Minibinder substitutions against a Mycena monooxygenase

The target is antibiotic biosynthesis monooxygenase from Mycena.

Target sequence: MPSSEVSLALFVPLIAKTDRVDDVAGFLGKGYELVQAEPDTIQWFGAKYDDHTPPTFLILDTFRAEEGRGAHLTGKVAEALLANADALLAAGPEIAKAVVLANNVRDTSAGVKNGLRVLLEAKPETVEAVREFLTGALPLVEDEPETLVWYALEFPGTNRFAIVDFFADDAGRTAHLNGEVAEALFANADMLLATPPDVKKISVVAANVKV

Starting binder: DEFAIRARVEALAEEMVKELYAHFDDRTFRRYIRELRALERAAERNRGGSRRSRRALRLLKWLIFFLRFALEHPGIDRDDFITFLRLIVRLFRR

Here is the predicted structure of the unmutated complex.
Amino acid sequence: MPSSEVSLALFVPLIAKTDRVDDVAGFLGKGYELVQAEPDTIQWFGAKYDDHTPPTFLILDTFRAEEGRGAHLTGKVAEALLANADALLAAGPEIAKAVVLANNVRDTSAGVKNGLRVLLEAKPETVEAVREFLTGALPLVEDEPETLVWYALEFPGTNRFAIVDFFADDAGRTAHLNGEVAEALFANADMLLATPPDVKKISVVAANVKV
Amino acid sequence: DEFAIRARVEALAEEMVKELYAHFDDRTFRRYIRELRALERAAERNRGGSRRSRRALRLLKWLIFFLRFALEHPGIDRDDFITFLRLIVRLFRR
């Protein structure tokens, strides 16, 4: 299945109050219901960081153009998030705008269950090299049939990047972690990154993947 | 043809890693950047549609980019850089 031509994303970590974890998960289920009515929100993922303290969730969504991202930011999902933030979240939310450097979206009709969220901080002098590495990794990702969804993201005006990806099961995630992209990333980490890659396993709460 | 160009790229890249291991200097970097760019141009002119061909061209572009990156960053750790290059060269074989 060809990926949609998404170019923009929102990266939204949600730090739950410790006694509201189930309520935040329920909110993501509501977000899934609401986002189905947003034709310009192309992919939308709600996920929870595995075994993380404080309990943290992630919303990642993608758009073809600024108009679609703008519509989402003023839409019902965003309105509901902001209306419930004080009750549910320990802080924030912090809504980060991102550029999609590269993406690969395969058929997800059988479902995505888990993923990885990798944060990368380039050294000031290596931002272009990290961008080139991430953009150039796409053909290697295309050779990984079990990596069902993969995004490389840049946060403009910063030295920060992210990789977010999704799999059908633990076997697919393990294959990716042992794959060529991961091997290349860790081989260049000391050279290009200010800190080690921050890798978090995540579990999918809800996903809406439009084509 | 694209198969012959890919074989030439692989052989040159393997030679390059050995030479850079022995002579980690600007002259050696500039030599291999020049030679690899010539092969890149040949690969683009003879570009096949196969996934293997597109992958090989992308790996060649990575190799050229990071050699230039090393020239622009003389404080780069030699062992880390050579390790990364060996990885890229190994990926040509897959």

All structures and outcomes here are computational predictions, assessed at the binding interface, and none is measured.

1. With L59F/F66S/L87V, is the binder predicted to hold the target more firmly than its parent, the best design so far? Result: No, far less firmly. In the parent, here the starting binder, Leu59 grazes the target's Leu140, Phe66 rests on its Leu192, and Leu87 lies against its Glu183 and Ala184. The candidate has no reliable placement. Serine removes a hydrophobic ring, which may be costly, but the three effects cannot be separated.

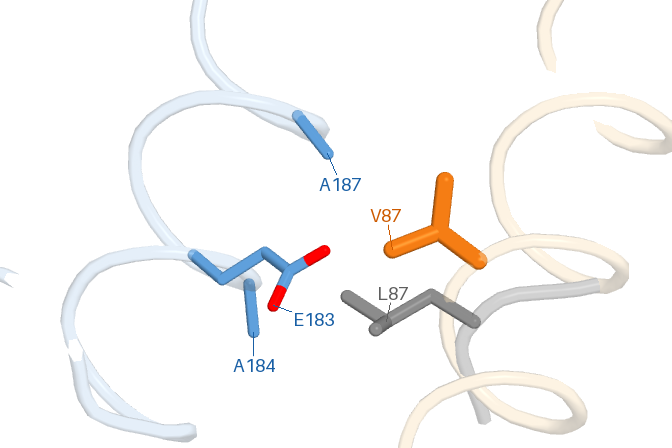
L87V beside target Glu183, Ala184 and Ala187, with the old side chain in gray, the new one in orange and target residues in blue. The close-ups each come from a single predicted structure, whose polar contacts are dashed; the description keeps to bonds found in a majority of the models.

2. Does F81Y/F84L/R94N tend to improve or spoil predicted binding? Result: It spoils it badly. The parent's Phe81 and Phe84 both meet target Met191, Phe84 also touches Asn188, and the binder's Arg94 forms a salt bridge with target Glu180. Asparagine has no charge to keep that bridge, though without a dependable model of the complex the cause stays open.

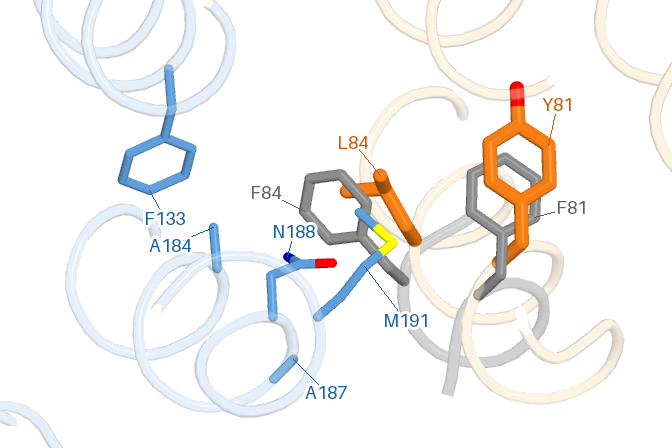
F84L and F81Y near target Phe133, Asn188 and Met191.

3. Going by the prediction, is F66W one to keep, cut or shrug at? Result: Cut; modelled binding worsens. On the binder's third helix, Trp66 retains phenylalanine's contact with target Leu192 and adds Ala129 and Phe133. The binder's Trp62 gains a hydrogen bond to the backbone of target Glu132 but leaves Leu140, and binder His73 stops packing against target Glu125. The bigger ring may gain its contacts at its neighbours' expense.

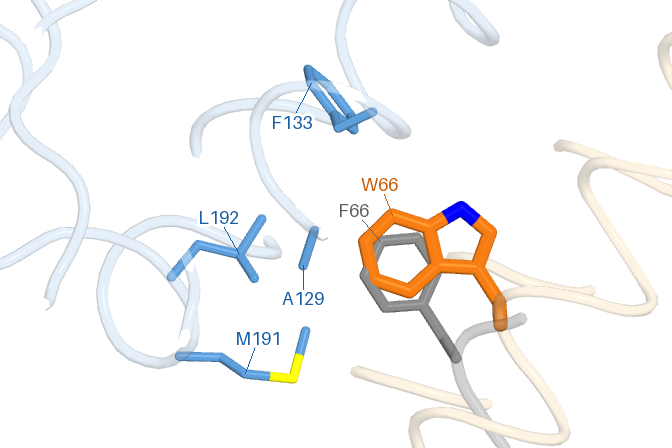
F66W among target Ala129, Phe133, Met191 and Leu192.

4. Can W62H/L87V/R94F out-bind the parent in the model? Result: No, it falls far short. The parent's Trp62 spans target Phe133, Gly136, Ala137 and Leu140, a nonpolar patch that the smaller, more polar histidine would probably cover poorly. The candidate also shortens binder residue 87 and removes the charge at 94, and it finds no convincing position on the target.

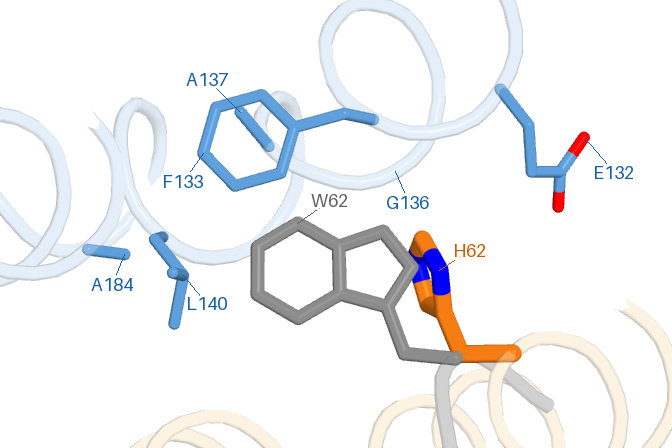
W62H facing target Phe133, Gly136, Ala137 and Leu140.

5. True or false: F65V/D80I/L91Y changes predicted binding very little. Result: False; it deteriorates sharply. In the parent, Phe65 lies along target Glu128, Ala129 and Glu132, Leu91 touches target Glu180, and Asp80 sits near the like-charged target Asp190. Any relief from removing that repulsion does not rescue the combination, whose placement is too uncertain to interpret.

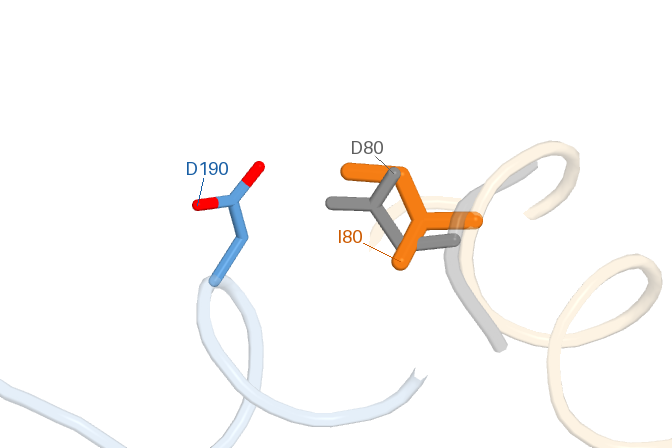
D80I near target Asp190, overlaid on the parent's pose.

6. True or false: W62F/F65K/D80V strengthens predicted binding. Result: False; it gets much weaker. Lysine at binder position 65 might seem suited to target Glu128 and Glu132, but no trustworthy complex emerges to show such a pairing. Losing the ring there, or shrinking the binder's broad Trp62, could outweigh any gain in charge matching.

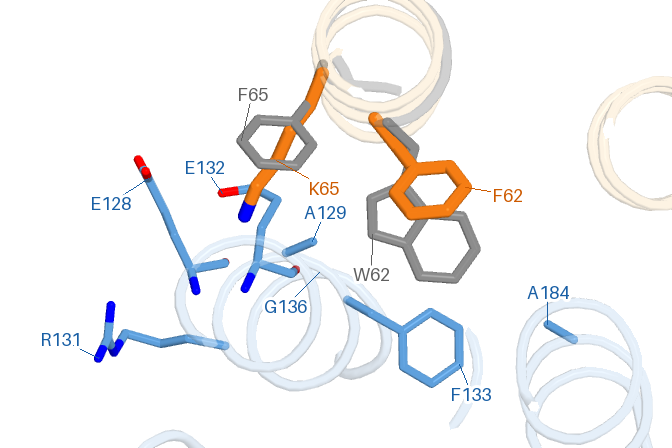
W62F and F65K near target Glu128, Glu132, Phe133 and Gly136, overlaid on the parent's pose.

7. Would the binder be expected to grip more firmly with F65I/F81V/R90S? Result: No, far less firmly. Two binder rings, one over target Ala129 and one against Met191, become smaller branched side chains, and serine cannot reproduce the salt bridge from binder Arg90 to target Glu183. The model cannot place this candidate with confidence, so any of these may matter.

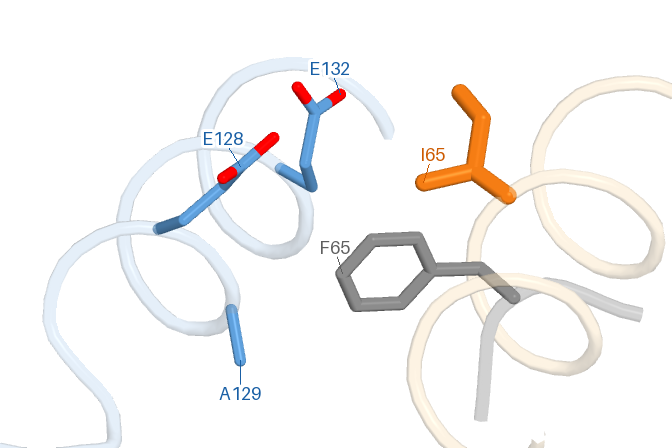
F65I beside target Glu128, Ala129 and Glu132.

8. Is R51K/F65Y/L91R predicted to help binding or harm it? Result: It harms it greatly. The parent's Arg51 forms salt bridges with target Glu142 and Asp143. Lysine keeps that charge, tyrosine keeps the binder's ring at 65, and arginine at 91 could pair with target Glu180. Even so, no credible binding arrangement appears, and the parent's contacts do not explain why.

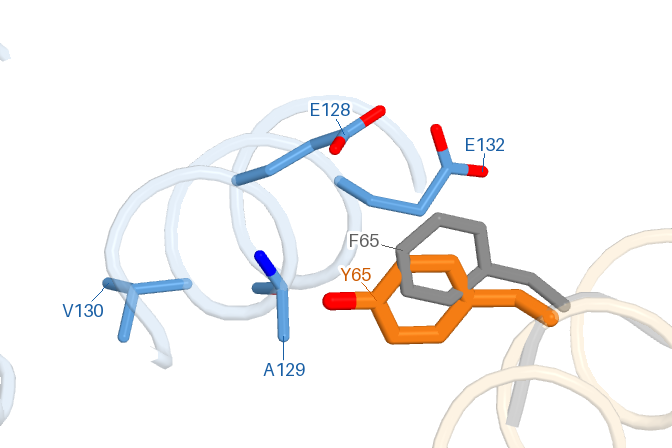
F65Y near target Glu128, Ala129 and Glu132, overlaid on the parent's pose.

9. What is the call on R55Q/F65L/F84M: keep, cut or indifferent? Result: Cut; predicted binding drops steeply. The parent's Arg55 bridges target Asp143 and Glu180, which neutral glutamine cannot do by charge, and its rings at 65 and 84 give way to flexible aliphatic side chains. The docking is unreliable, leaving the individual costs unknown.

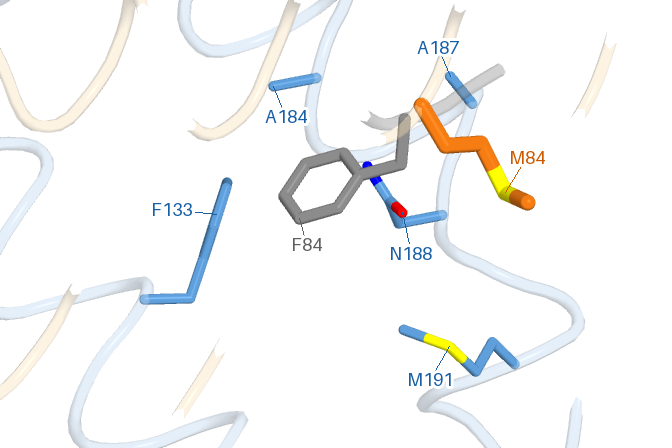
F84M near target Phe133, Ala184, Asn188 and Met191.

10. Can E72K beat the parent's computed binding? Result: No, it falls short. Binder position 72, on the third helix, makes no lasting target contact as either glutamate or lysine. The only contact gained is the hydrogen bond from binder Trp62 to the backbone of target Glu132, which does not account for the decline. Adding positive charge is evidently not enough, even against an acidic site.

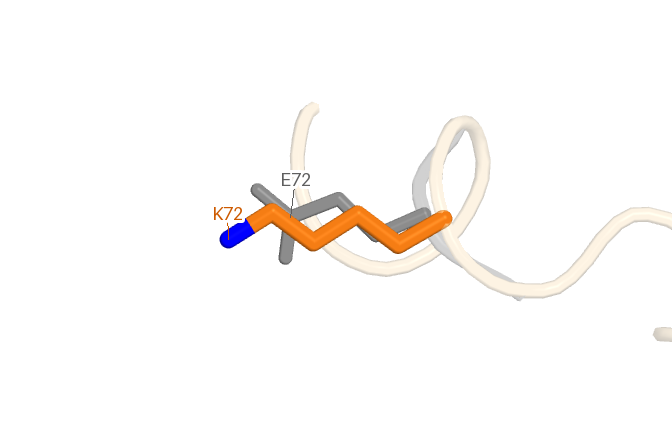
E72K, with no target residue near enough to be drawn.

11. True or false: F66V/F84Y/R90L leaves modelled binding about the same. Result: False; it declines severely. Valine has less reach than the parent's Phe66 toward target Leu192, tyrosine adds a hydroxyl to a binder ring that lies against target Met191, and leucine removes the charge that pairs with target Glu183. Each is a plausible cost, but no well-defined complex is available to distinguish them.

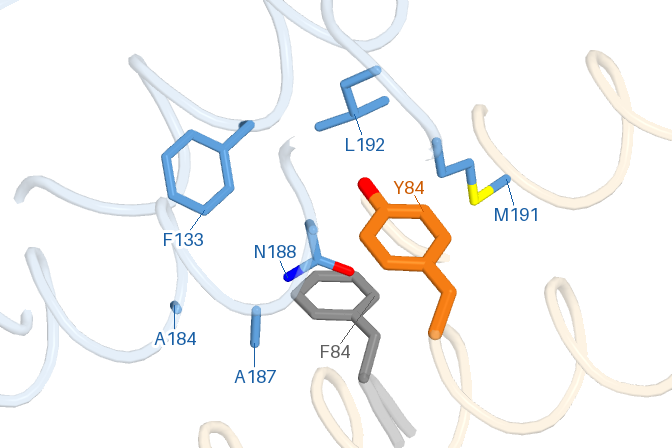
F84Y near target Phe133, Asn188, Met191 and Leu192.

12. True or false: L87V on its own strengthens predicted binding. Result: True, it improves, and this candidate becomes the parent. On the binder's fourth helix, Val87 keeps leucine's contacts with target Glu183 and Ala184 and adds Ala187. Binder Arg94 gains a salt bridge to target Glu183, and binder Trp62 gains the backbone hydrogen bond to target Glu132. The shorter side chain may let the helix settle better against the target's small alanines. This suggests that the accompanying substitutions caused the losses in candidates 1 and 4.

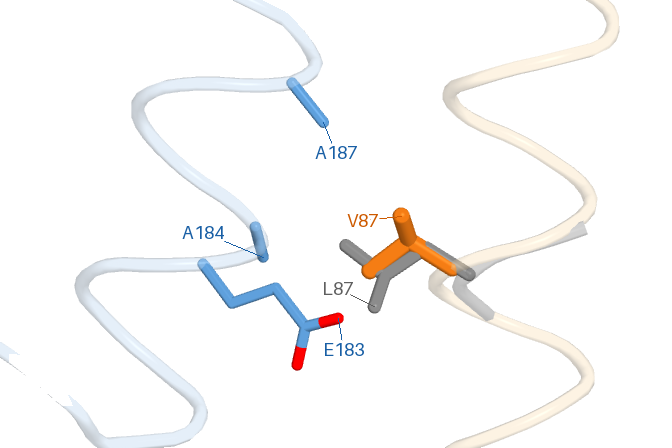
L87V against target Glu183, Ala184 and Ala187.

13. With R55H/F69L/R94Y, is the binder predicted to hold on more tightly? Result: No, much less tightly. The parent's Phe69 covers target Thr126, Ala129, Met191 and Leu192, while its Arg55 and Arg94 between them pair with target Asp143, Glu180 and Glu183. Shrinking that ring and removing both arginines together leaves no believable fit, with no way to apportion the loss.

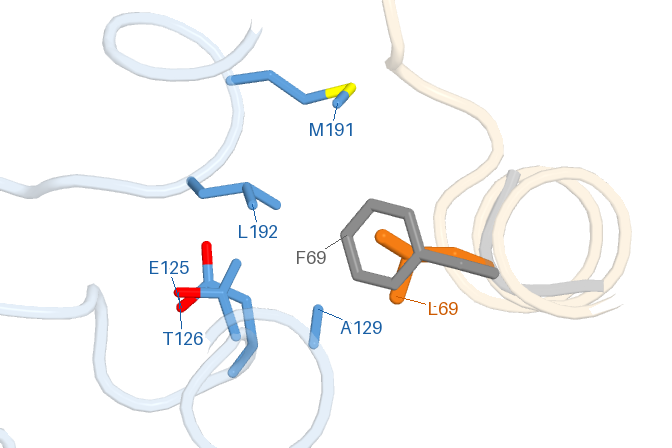
F69L near target Thr126, Ala129, Met191 and Leu192, overlaid on the parent's pose.

14. Does R51L/F65Y/F81L tend to raise or lower predicted affinity? Result: It raises it, and all three substitutions pass into the new parent. Binder Leu51 trades a salt bridge with target Asp143 for packing against Pro139, Glu142 and Asp143. Binder Tyr65 stays on target Ala129 and Glu132 but leaves Glu128, and binder Leu81 still meets target Met191. Elsewhere, the binder's Arg55 reaches target Leu140 and its Phe66 reaches Met191, while its Trp62 loses the backbone hydrogen bond. Broader nonpolar packing may explain the gain, though no single substitution can be credited. F65Y also appears in candidate 8, so its value seems to depend on its company.

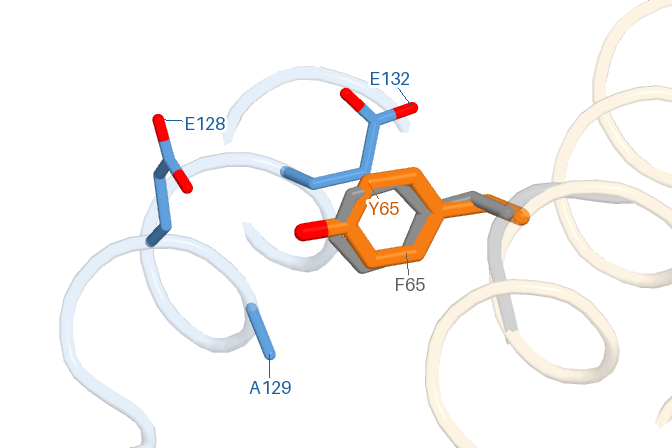
F65Y alongside target Glu128, Ala129 and Glu132.

15. Keep, cut or indifferent: where does the prediction put A56K/R58Q/L91Q? Result: Keep; computed binding improves, making this the parent. Binder Gln58 gives up arginine's salt bridge with target Glu132 but stays on Gly136 and Pro139 and adds Leu140. Binder Gln91 still packs against target Glu180 and now hydrogen bonds to its backbone and to Glu183, which leucine's side chain cannot do. Binder residue 56 has no persistent contact before or after. The binder's Leu59 now packs on target Leu140, while its Leu51 loses Pro139 and Asp143. The new hydrogen bonds and fuller cover of Leu140 plausibly contribute, but the gain belongs to the set.

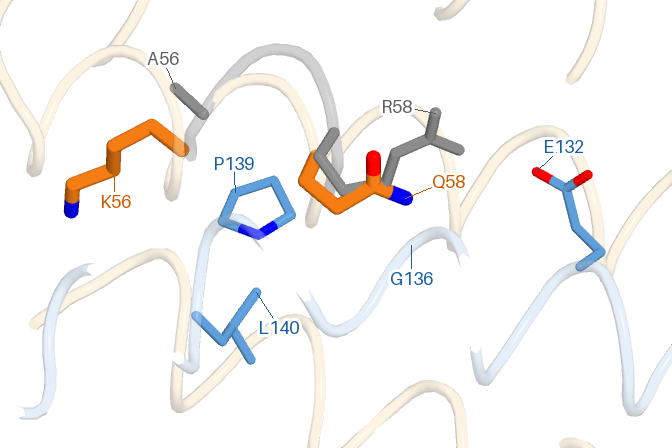
R58Q and A56K, with target Glu132, Gly136, Pro139 and Leu140.

16. Can L51Y/Q58V/L81I out-bind the parent in the prediction? Result: No, it trails by a wide margin. Binder Tyr51 and Ile81 keep the existing contacts with target Glu142 and Met191, respectively, but binder Val58 misses target Leu140. The binder's Arg55 stops packing against target Asp143, and its His73 loses both its packing and its backbone hydrogen bond with target Glu125. Losses at both ends of the third helix suggest that it sits less well, perhaps because branched valine and isoleucine fit differently.

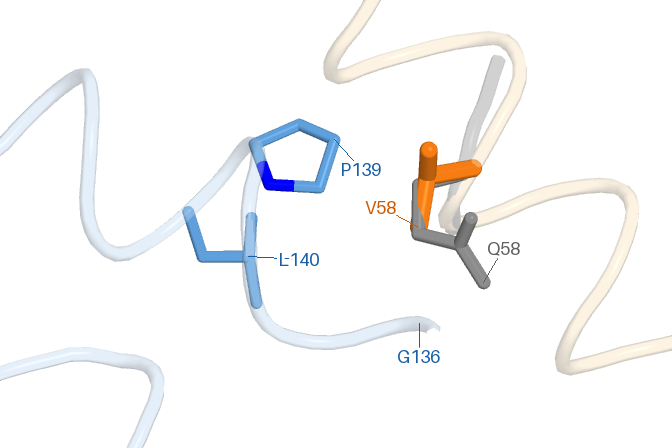
Q58V beside target Gly136, Pro139 and Leu140.

17. True or false: K18E/L51K/Q91R makes little difference to predicted binding. Result: False; it deteriorates markedly, and the parent stands. Binder residue 18, on the first helix, has no steady target contact either way. Binder Lys51 loses the packing on target Glu142 and lies near the like-charged Arg106. Binder Arg91 replaces glutamine's hydrogen bonds with salt bridges to target Glu180 and Glu183, while binder Arg94 loses its own bridge to Glu183 and binder Asp80 leaves target Met191. Repulsion at 51 and competition between the arginines are possible causes.

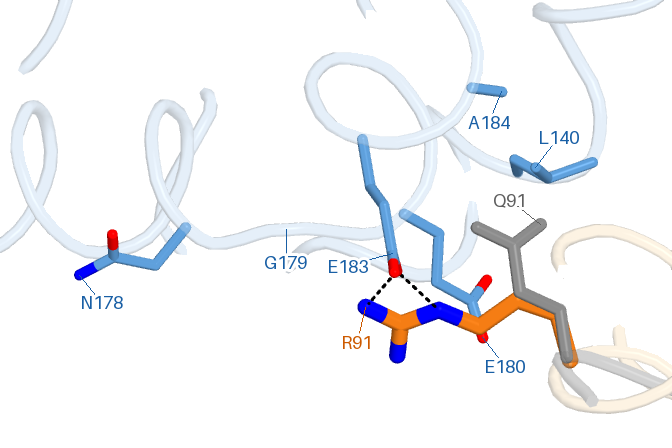
Q91R near target Leu140, Glu180, Glu183 and Ala184.

The best design overall is candidate 15, carrying R51L/A56K/R58Q/F65Y/F81L/L87V/L91Q. Its interface is confidently modelled, and it is predicted to bind far better than the starting binder.

Final binder: DEFAIRARVEALAEEMVKELYAHFDDRTFRRYIRELRALERAAERNRGGSLRSRRKLQLLKWLIYFLRFALEHPGIDRDDLITFLRVIVRQFRR

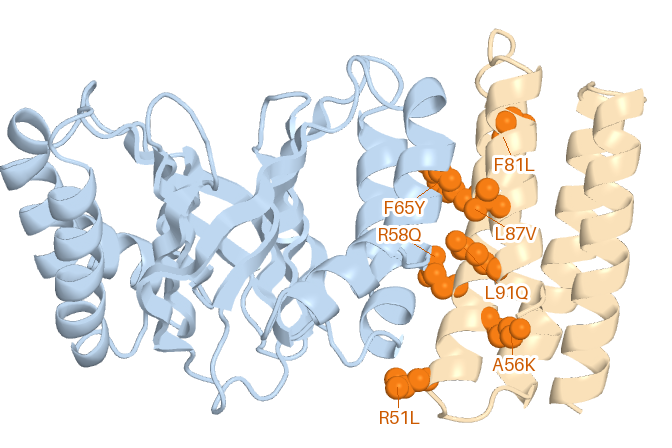
The final complex, with the target in pale blue, the binder in pale orange and the side chains that differ from the start as orange spheres.

The predictions favor a hydrophobic centre presented by the binder's third and fourth helices. Binder Trp62 covers target Phe133, Gly136, Ala137, Leu140 and Ala184. Binder Phe66, Phe69, Ile76, Leu81 and Phe84 gather around target Met191, with the first two also on Leu192. An aromatic ring at binder position 65 suits target Ala129 and Glu132, and a compact valine at 87 suits target Glu183 and Ala187.

Around that centre, the favored design sets binder Arg54 against target Glu142, and binder Arg55, Arg90 and Arg94 against target Glu180 or Glu183. Binder His73 hydrogen bonds to the backbone of target Glu125. Neutral residues serve at other edge positions of the binder: leucine at 51, glutamine at 58 over target Leu140, and hydrogen-bonding glutamine at 91.

The predictions argue against enlarging binder Phe66 to tryptophan and against adding positive charge indiscriminately, as with lysine at 72. They also disfavor shrinking the rings at binder positions 62, 65, 66, 69 and 84, removing the arginines at 55, 90 and 94, or placing lysine at 51 and arginine at 91, although those changes are tested only in combinations.